# Substitutions in a minibinder against UPF0102 protein A2Z27_00235

The target is the bacterial UPF0102 protein A2Z27_00235.

Target sequence: MVGKVNKKLSGKEGEDSAVNYLAGLGYKILHRNFRAGRKEIDIVALDGKELVFVEVKAGKSKEFGEPELRVDERKQKNLAEVAQKFLAETKLDFESCRFDVLGVDLETKMIVHYRGAFVLPEQE

Starting binder sequence: NEEEELEEVREFLEEVEEELREEPEISPEFVEAGKEAIKELKENLPENAEKILLWMRAVRHGPVNVYFEGNPALSILGTAVYEIQIRRAARRR

The two are predicted to dock like this:
Amino acid sequence: MVGKVNKKLSGKEGEDSAVNYLAGLGYKILHRNFRAGRKEIDIVALDGKELVFVEVKAGKSKEFGEPELRVDERKQKNLAEVAQKFLAETKLDFESCRFDVLGVDLETKMIVHYRGAFVLPEQE
Amino acid sequence: NEEEELEEVREFLEEVEEELREEPEISPEFVEAGKEAIKELKENLPENAEKILLWMRAVRHGPVNVYFEGNPALSILGTAVYEIQIRRAARRR
């Protein structure tokens, strides 16, 4: 069994695991790696009428629950900009949106799902 | 030590089972699924203890859903604890 994987490989495998997990919850997966310019959101999904923007982070299970799973403020701003572009272009019928973070440990198979992990930094 | 950790996990599972039964807004079908998952985990506790401890650590900073790919019982337990936590938070405000 492989121990620690490099970021490039764990990114794809981590996203595959996250998609399978979300689909198993009944989410409808709309996009993987939705791009706006040089920025992207790992997964865009629907949880019923709620539009969910998902950041996937590879990590070690013993570190889940630690502050390092927080998405830093710069990353939050980048994700918000991509999400706002998606919202401006979508014709989807949705009632609300949120940002989720999934911590994925490919070695232990543990996924930790932070629903509504952060809010849009928009002040309007 | 190892015996103290197993007892801590056992006590945690029993606490979740009690809380699950007492939660009025959780469906009877899910309560039964949670009880069956807890029973299975307790019957195989030494094998599951490390993962349950990881999970107990992960929920330290607030309600999160914990899932273990390929382990339905652990994943059901994770969802049960999450549902209890968010419903309690909603009532406490």

The structures and binding effects described here, however plausible, are computed predictions rather than measurements.

## Trial 1: Y82E

Q: In the starting design, our baseline, Y82 on the binder's fourth helix rests against target R115. Does Y82E send predicted binding up or down, or leave it flat?

A: Down, by a lot. The variant has no reliable placement on the target. Glutamate could in principle pair with arginine, but the broad tyrosine ring may matter more here than an opposite charge.

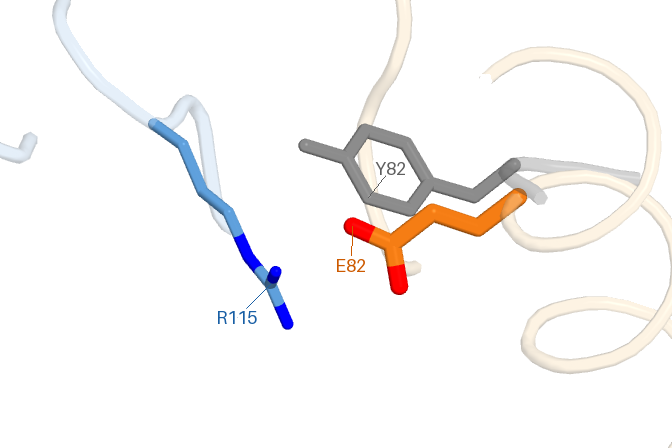
Y82E near target R115, with the old side chain in gray, the new one in orange and target residues in blue. Only one of the repeated predictions is pictured each time, with dashes for its possible hydrogen bonds; some don't hold up in repeat predictions, and the text doesn't count them.

## Trial 2: N65S

Q: On the binder's strand, N65 hydrogen-bonds to target Y21 and pairs backbone to backbone with target H113. How does binding shift, if at all, with N65S?

A: It is predicted to shift sharply downward, with no convincing bound arrangement. Serine is polar too, but may be too short to fill this site.

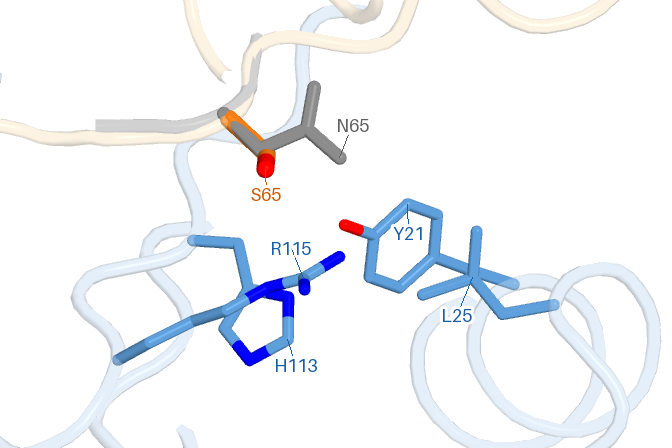
N65S with target Y21, L25, H113 and R115.

## Trial 3: Y67R

Q: Further along the strand, binder Y67 lies against target Y21 and I111 and shares a backbone hydrogen bond with the latter. What does Y67R do to complex formation?

A: Complex formation is predicted to be strongly disfavoured, and the binder's position becomes uncertain. A flexible, charged side chain is probably a poor partner for this aromatic and aliphatic patch.

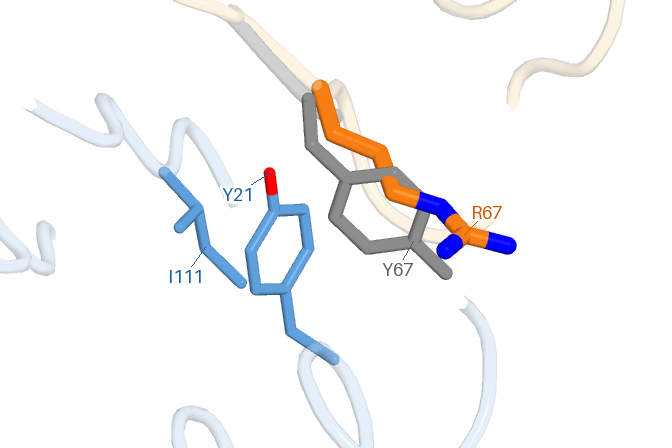
Y67R beside target Y21 and I111.

## Trial 4: H61L

Q: Binder H61, in the loop before the strand, sits against target G65. Does H61L make the binder stickier?

A: No, it is predicted to be less sticky, and no clear complex emerges. Glycine presents mostly backbone, which may suit a polar histidine better than a greasy leucine.

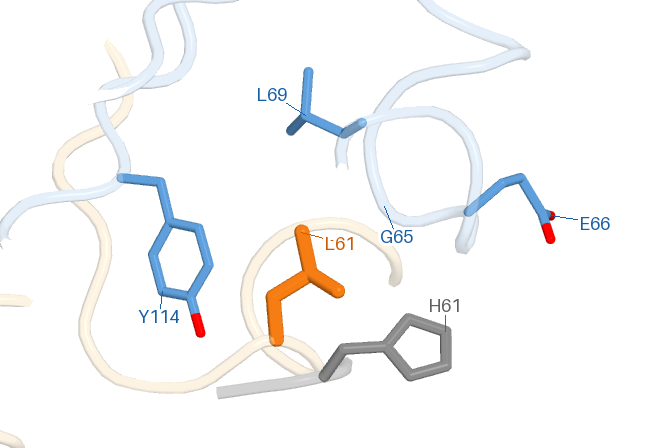
H61L among target G65, E66, L69 and Y114.

## Trial 5: N65A

Q: The baseline's strand still has N65, hydrogen-bonded to target Y21 and the H113 backbone. Is there any binding penalty from N65A?

A: Yes, a large predicted penalty, with no dependable binding mode. Alanine can still make backbone hydrogen bonds, so this result, like serine's, suggests that the position needs a larger side chain.

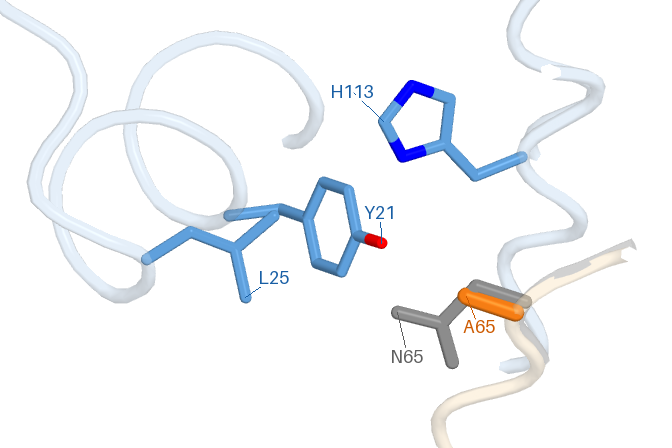
N65A with target Y21, L25 and H113.

## Trial 6: A58F

Q: A58, on the binder's third helix, touches target F64. Could A58F boost affinity?

A: No, it is expected to reduce binding, and the docking is unresolved. Aromatic rings can stack well, but there may be too little room for one where a methyl group sat.

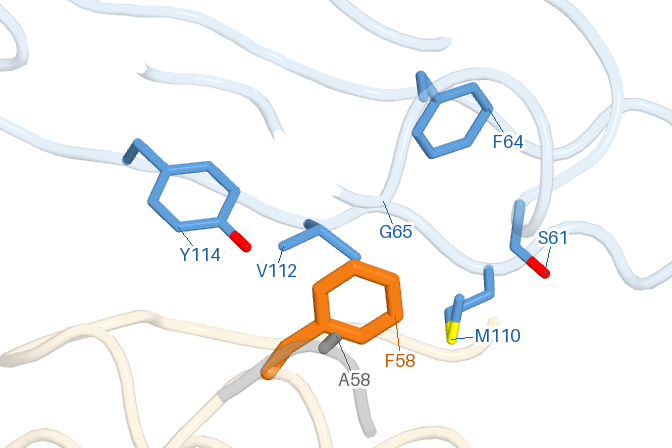
A58F amid target residues including F64, M110 and V112.

## Trial 7: Y82W

Q: Y82W enlarges the fourth-helix ring that meets target R115. Is predicted binding up, down or flat?

A: Down. The model cannot place this variant with confidence. Aromatic character alone seems insufficient, and tyrosine's shape or hydroxyl may matter.

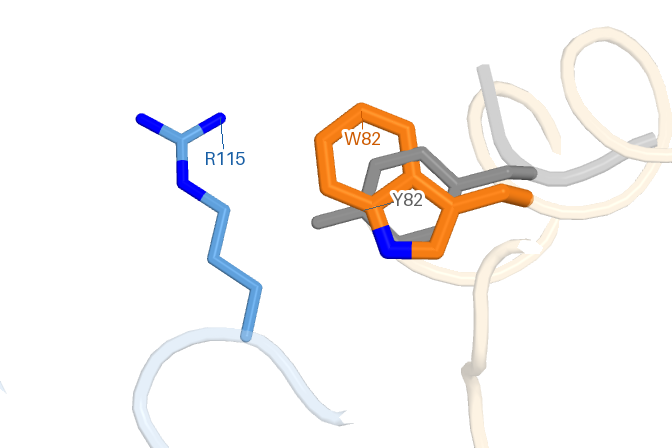
Y82W next to target R115.

## Trial 8: R60V

Q: Binder R60, on the third helix, forms a salt bridge with target E66. Which way, if any, does R60V shift binding?

A: Downward, in the prediction, leaving no trustworthy complex to inspect. Short, neutral valine cannot pair with the glutamate, which is a plausible cause.

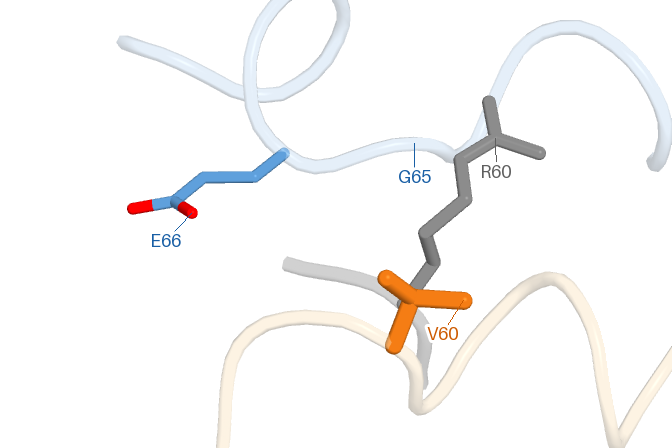
R60V near target G65 and E66.

## Trial 9: F68W

Q: F68, on the binder's strand, leans on target M110. How does F68W affect complex formation?

A: Complex formation is predicted to be disfavoured, and the bound geometry is unclear. Tryptophan is also hydrophobic, but its larger ring system may not fit the space that phenylalanine occupies.

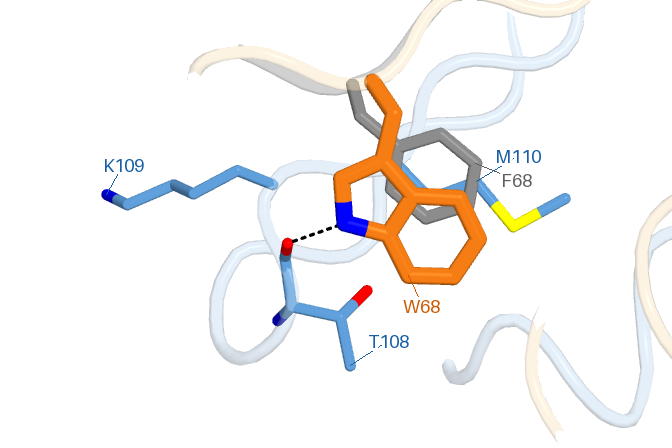
F68W alongside target T108, K109 and M110.

## Trial 10: Y67F

Q: Y67F removes only the hydroxyl from the strand residue that covers target Y21 and I111. Is the binder any stickier?

A: No, it is modelled as less sticky and has no settled position on the target. The hydroxyl appears useful, though the contacts do not show why. The starting design remains the baseline.

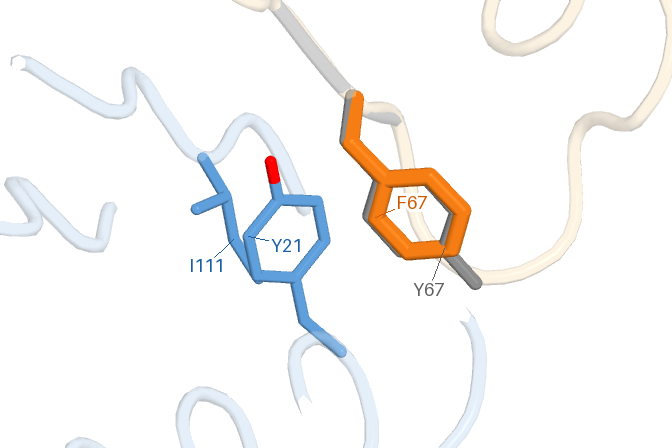
Y67F with target Y21 and I111.

## Trial 11: K51L/N65I/E69M

Q: Binder K51, on the third helix, grazes target T108. N65 bonds to target Y21 and H113, and E69, just past the strand, pairs with the backbone of target K109. Does K51L/N65I/E69M carry a binding penalty?

A: None; it brings a predicted bonus and becomes the baseline. L51 still only grazes T108. I65 gives up the Y21 hydrogen bond but keeps its backbone pairing and settles against target H113 and R115. M69 also keeps its backbone bond while spreading over target S17, K109 and I111. Elsewhere, binder R57 gains a hydrogen bond to the backbone of target K62.

Extra nonpolar contact at both ends of the strand is a likely explanation, although no single substitution can take the credit.

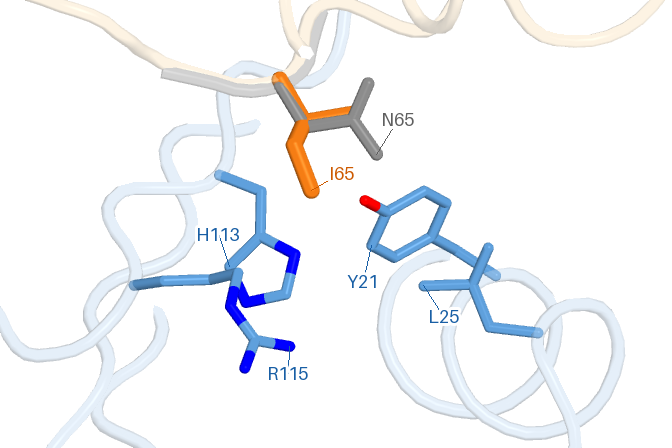
N65I with target Y21, L25, H113 and R115.

## Trial 12: I65L/F68W/Y82L

Q: In the new baseline, binder I65 contacts target H113 and R115, F68 meets target M110, and Y82 only brushes R115. Could I65L/F68W/Y82L strengthen binding?

A: No, it is expected to weaken binding greatly, and no credible complex forms in the model. F68W was unfavourable alone and may contribute again. The effects of the two leucines cannot be separated from it.

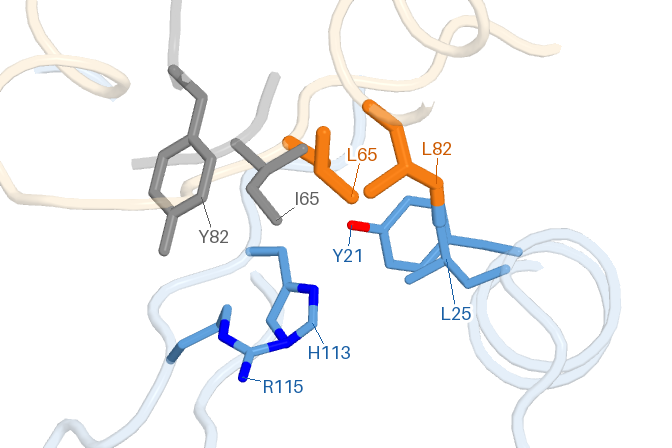
I65L and Y82L with target Y21, L25, H113 and R115.

## Trial 13: Y82F

Q: Y82F takes the hydroxyl off the fourth-helix tyrosine at the edge of target R115. Does predicted binding go up, go down or stay flat?

A: Down. F82 makes no lasting contact with the target. Together with the glutamate and tryptophan results, this suggests that both tyrosine's ring and its polar tip are useful, perhaps partly within the binder itself.

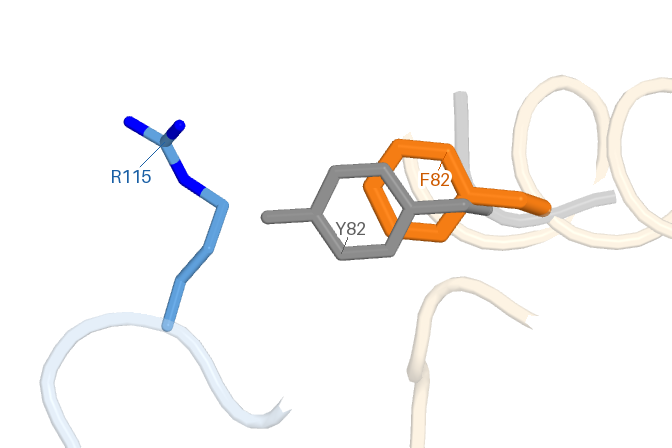
Y82F near target R115.

## Trial 14: L54A/A58G/Y67F

Q: On the binder's third helix, L54 nestles among target S61, K62 and M110, and A58 touches target F64. On the strand, Y67 meets target Y21 and I111. How does binding shift with L54A/A58G/Y67F?

A: The computed shift is downward. A54 loses steady contact and G58 only skims target F64 and G65, while F67 retains the tyrosine's contacts. Binder L51 now rests on target T108, but R57 lets go of target K62 and R60 loses its salt bridge to target E66.

Smaller side chains, including helix-weakening glycine, may loosen the third helix's hold. Y67F was unfavourable alone, however, so it may share the blame.

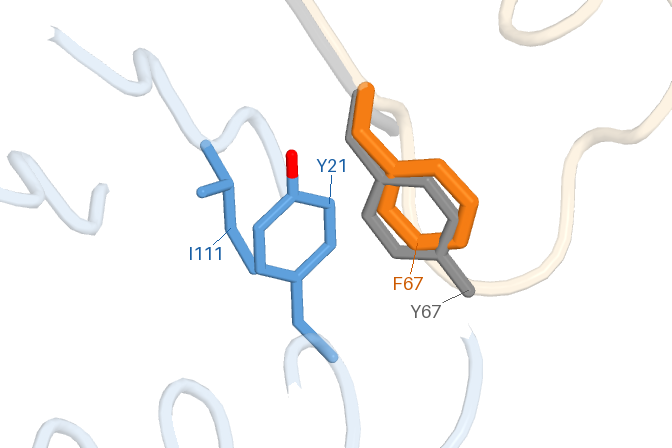
Y67F beside target Y21 and I111.

## Trial 15: V9A

Q: V9 sits on the binder's first helix and has no persistent contact with the target. What does V9A mean for complex formation?

A: Complex formation is predicted to be favoured, and V9A joins the baseline. A9 does not engage the target either, so contacts cannot explain the gain. Alanine's greater preference for helices might help the binder's fold.

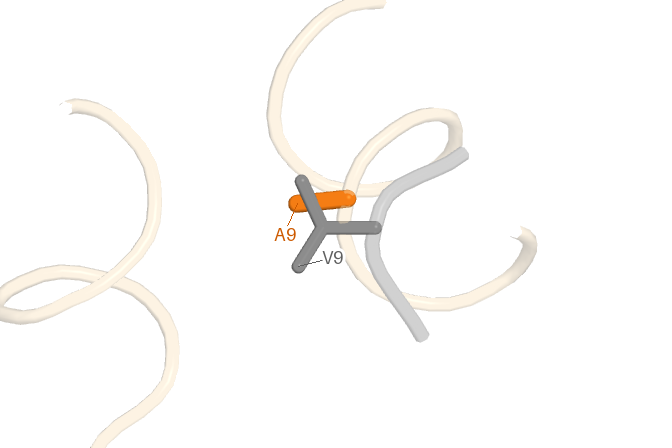
V9A, with no target residue close enough to draw.

## Trial 16: H61R/I65T/M69F

Q: In and around the binder's strand, H61 touches target G65, I65 lies against target H113 and R115, and M69 covers target S17, K109 and I111. Does H61R/I65T/M69F make a stickier binder?

A: No, it is predicted to be far less sticky. R61 contacts target G65 and E66 and hydrogen-bonds to the G65 backbone, while F69 keeps methionine's partners. T65 retains only its backbone bond to H113, and binder A58 moves from target F64 to V112.

Lost packing at position 65 would fit the serine and alanine results, but any of the three substitutions could contribute. A new hydrogen bond does not guarantee a better design.

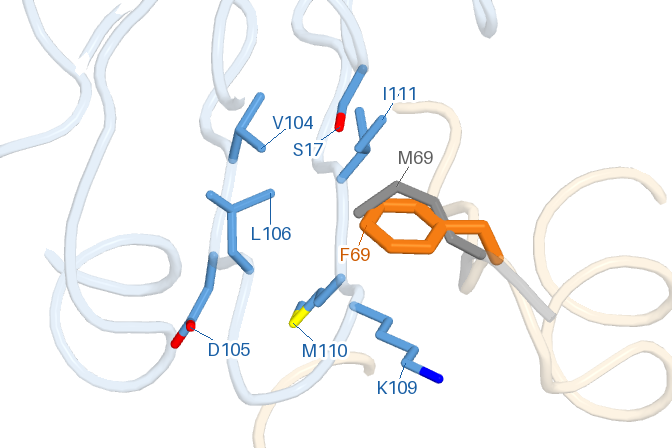
M69F among target residues including S17, K109 and I111.

## Trial 17: F68L

Q: F68L replaces the strand's ring against target M110 with a branched aliphatic side chain. Is there a binding penalty?

A: Yes, a heavy predicted one. L68 contacts target K109 instead of M110. Binder L54 loses target S61, M69 loses target S17, A58 trades target F64 for V112, and L51 leans further onto target T108. Such scattered changes suggest that phenylalanine helps seat both helix and strand, with a shape that neither leucine nor tryptophan reproduces.

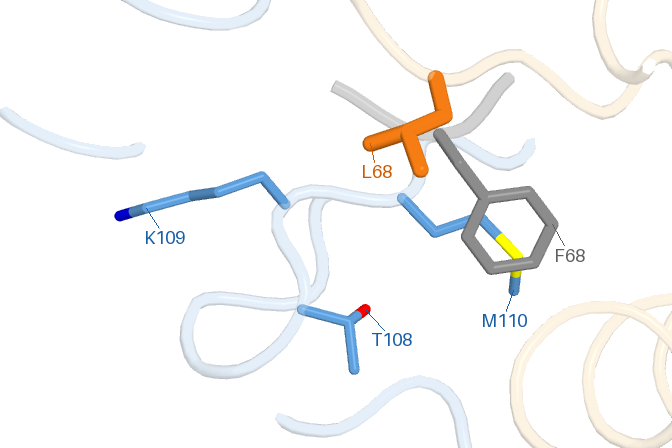
F68L with target T108, K109 and M110.

## Trial 18: W55M

Q: W55, on the binder's third helix, makes only glancing contact with target M110. Could W55M boost binding?

A: Yes, it is predicted to boost binding greatly, and the substitution is kept. M55 touches M110 just as lightly, so direct contact does not explain the gain. A slimmer, more flexible side chain may let its neighbours settle better.

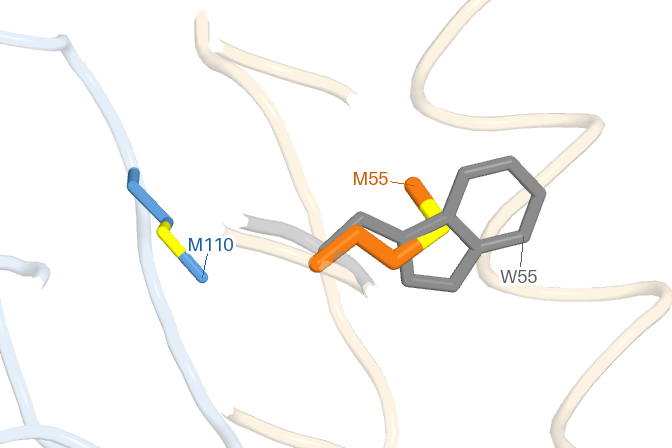
W55M near target M110.

## The resulting design: V9A/K51L/W55M/N65I/E69M

The best design overall carries the substitutions from trials 11, 15 and 18. It is predicted to bind far better than the starting design, with a confidently modelled interface.

Final sequence: NEEEELEEAREFLEEVEEELREEPEISPEFVEAGKEAIKELKENLPENAELILLMMRAVRHGPVIVYFMGNPALSILGTAVYEIQIRRAARRR

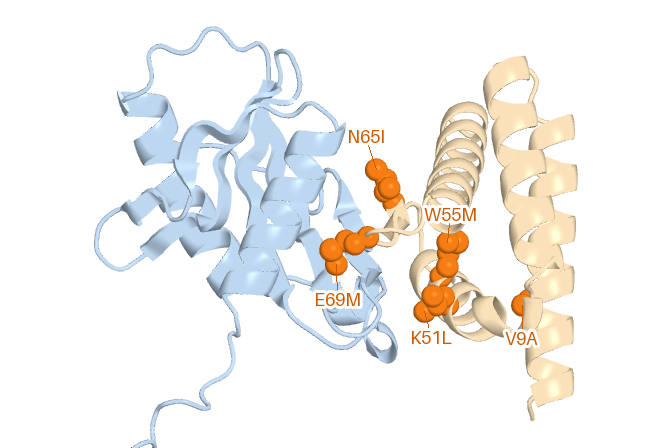
The whole final complex, with the target in pale blue, the binder in pale orange and the side chains changed by V9A/K51L/W55M/N65I/E69M as orange spheres.

## What this target wants from a binder

The predictions favour a largely hydrophobic stretch whose backbone pairs with the target's strand, joining binder positions 65, 67 and 69 to target H113, I111 and K109. Binder V64 covers target V112 and Y114, V66 and F68 meet target M110, and Y67 lies against target Y21 and I111. Tyrosine is preferred at 67 and phenylalanine at 68. Nonpolar I65 and M69 appear to suit the ends, though they arrive together with L51.

The target's S61 to P67 region offers a second foothold for the binder's bulky aliphatic L54, hydrogen-bonding R57 and polar H61. The predictions also favour keeping a small A58, a charged R60 and tyrosine at 82, although none is among the final design's main contacts. Alanine at 9 and methionine at 55 help with little or no direct contact.

The changes to avoid, on these predictions, are small side chains at 65, charge or loss of the hydroxyl at 67, and a larger or smaller residue at 68. The same goes for a ring at 58, aliphatic replacements at 60 or 61, and swapping out Y82.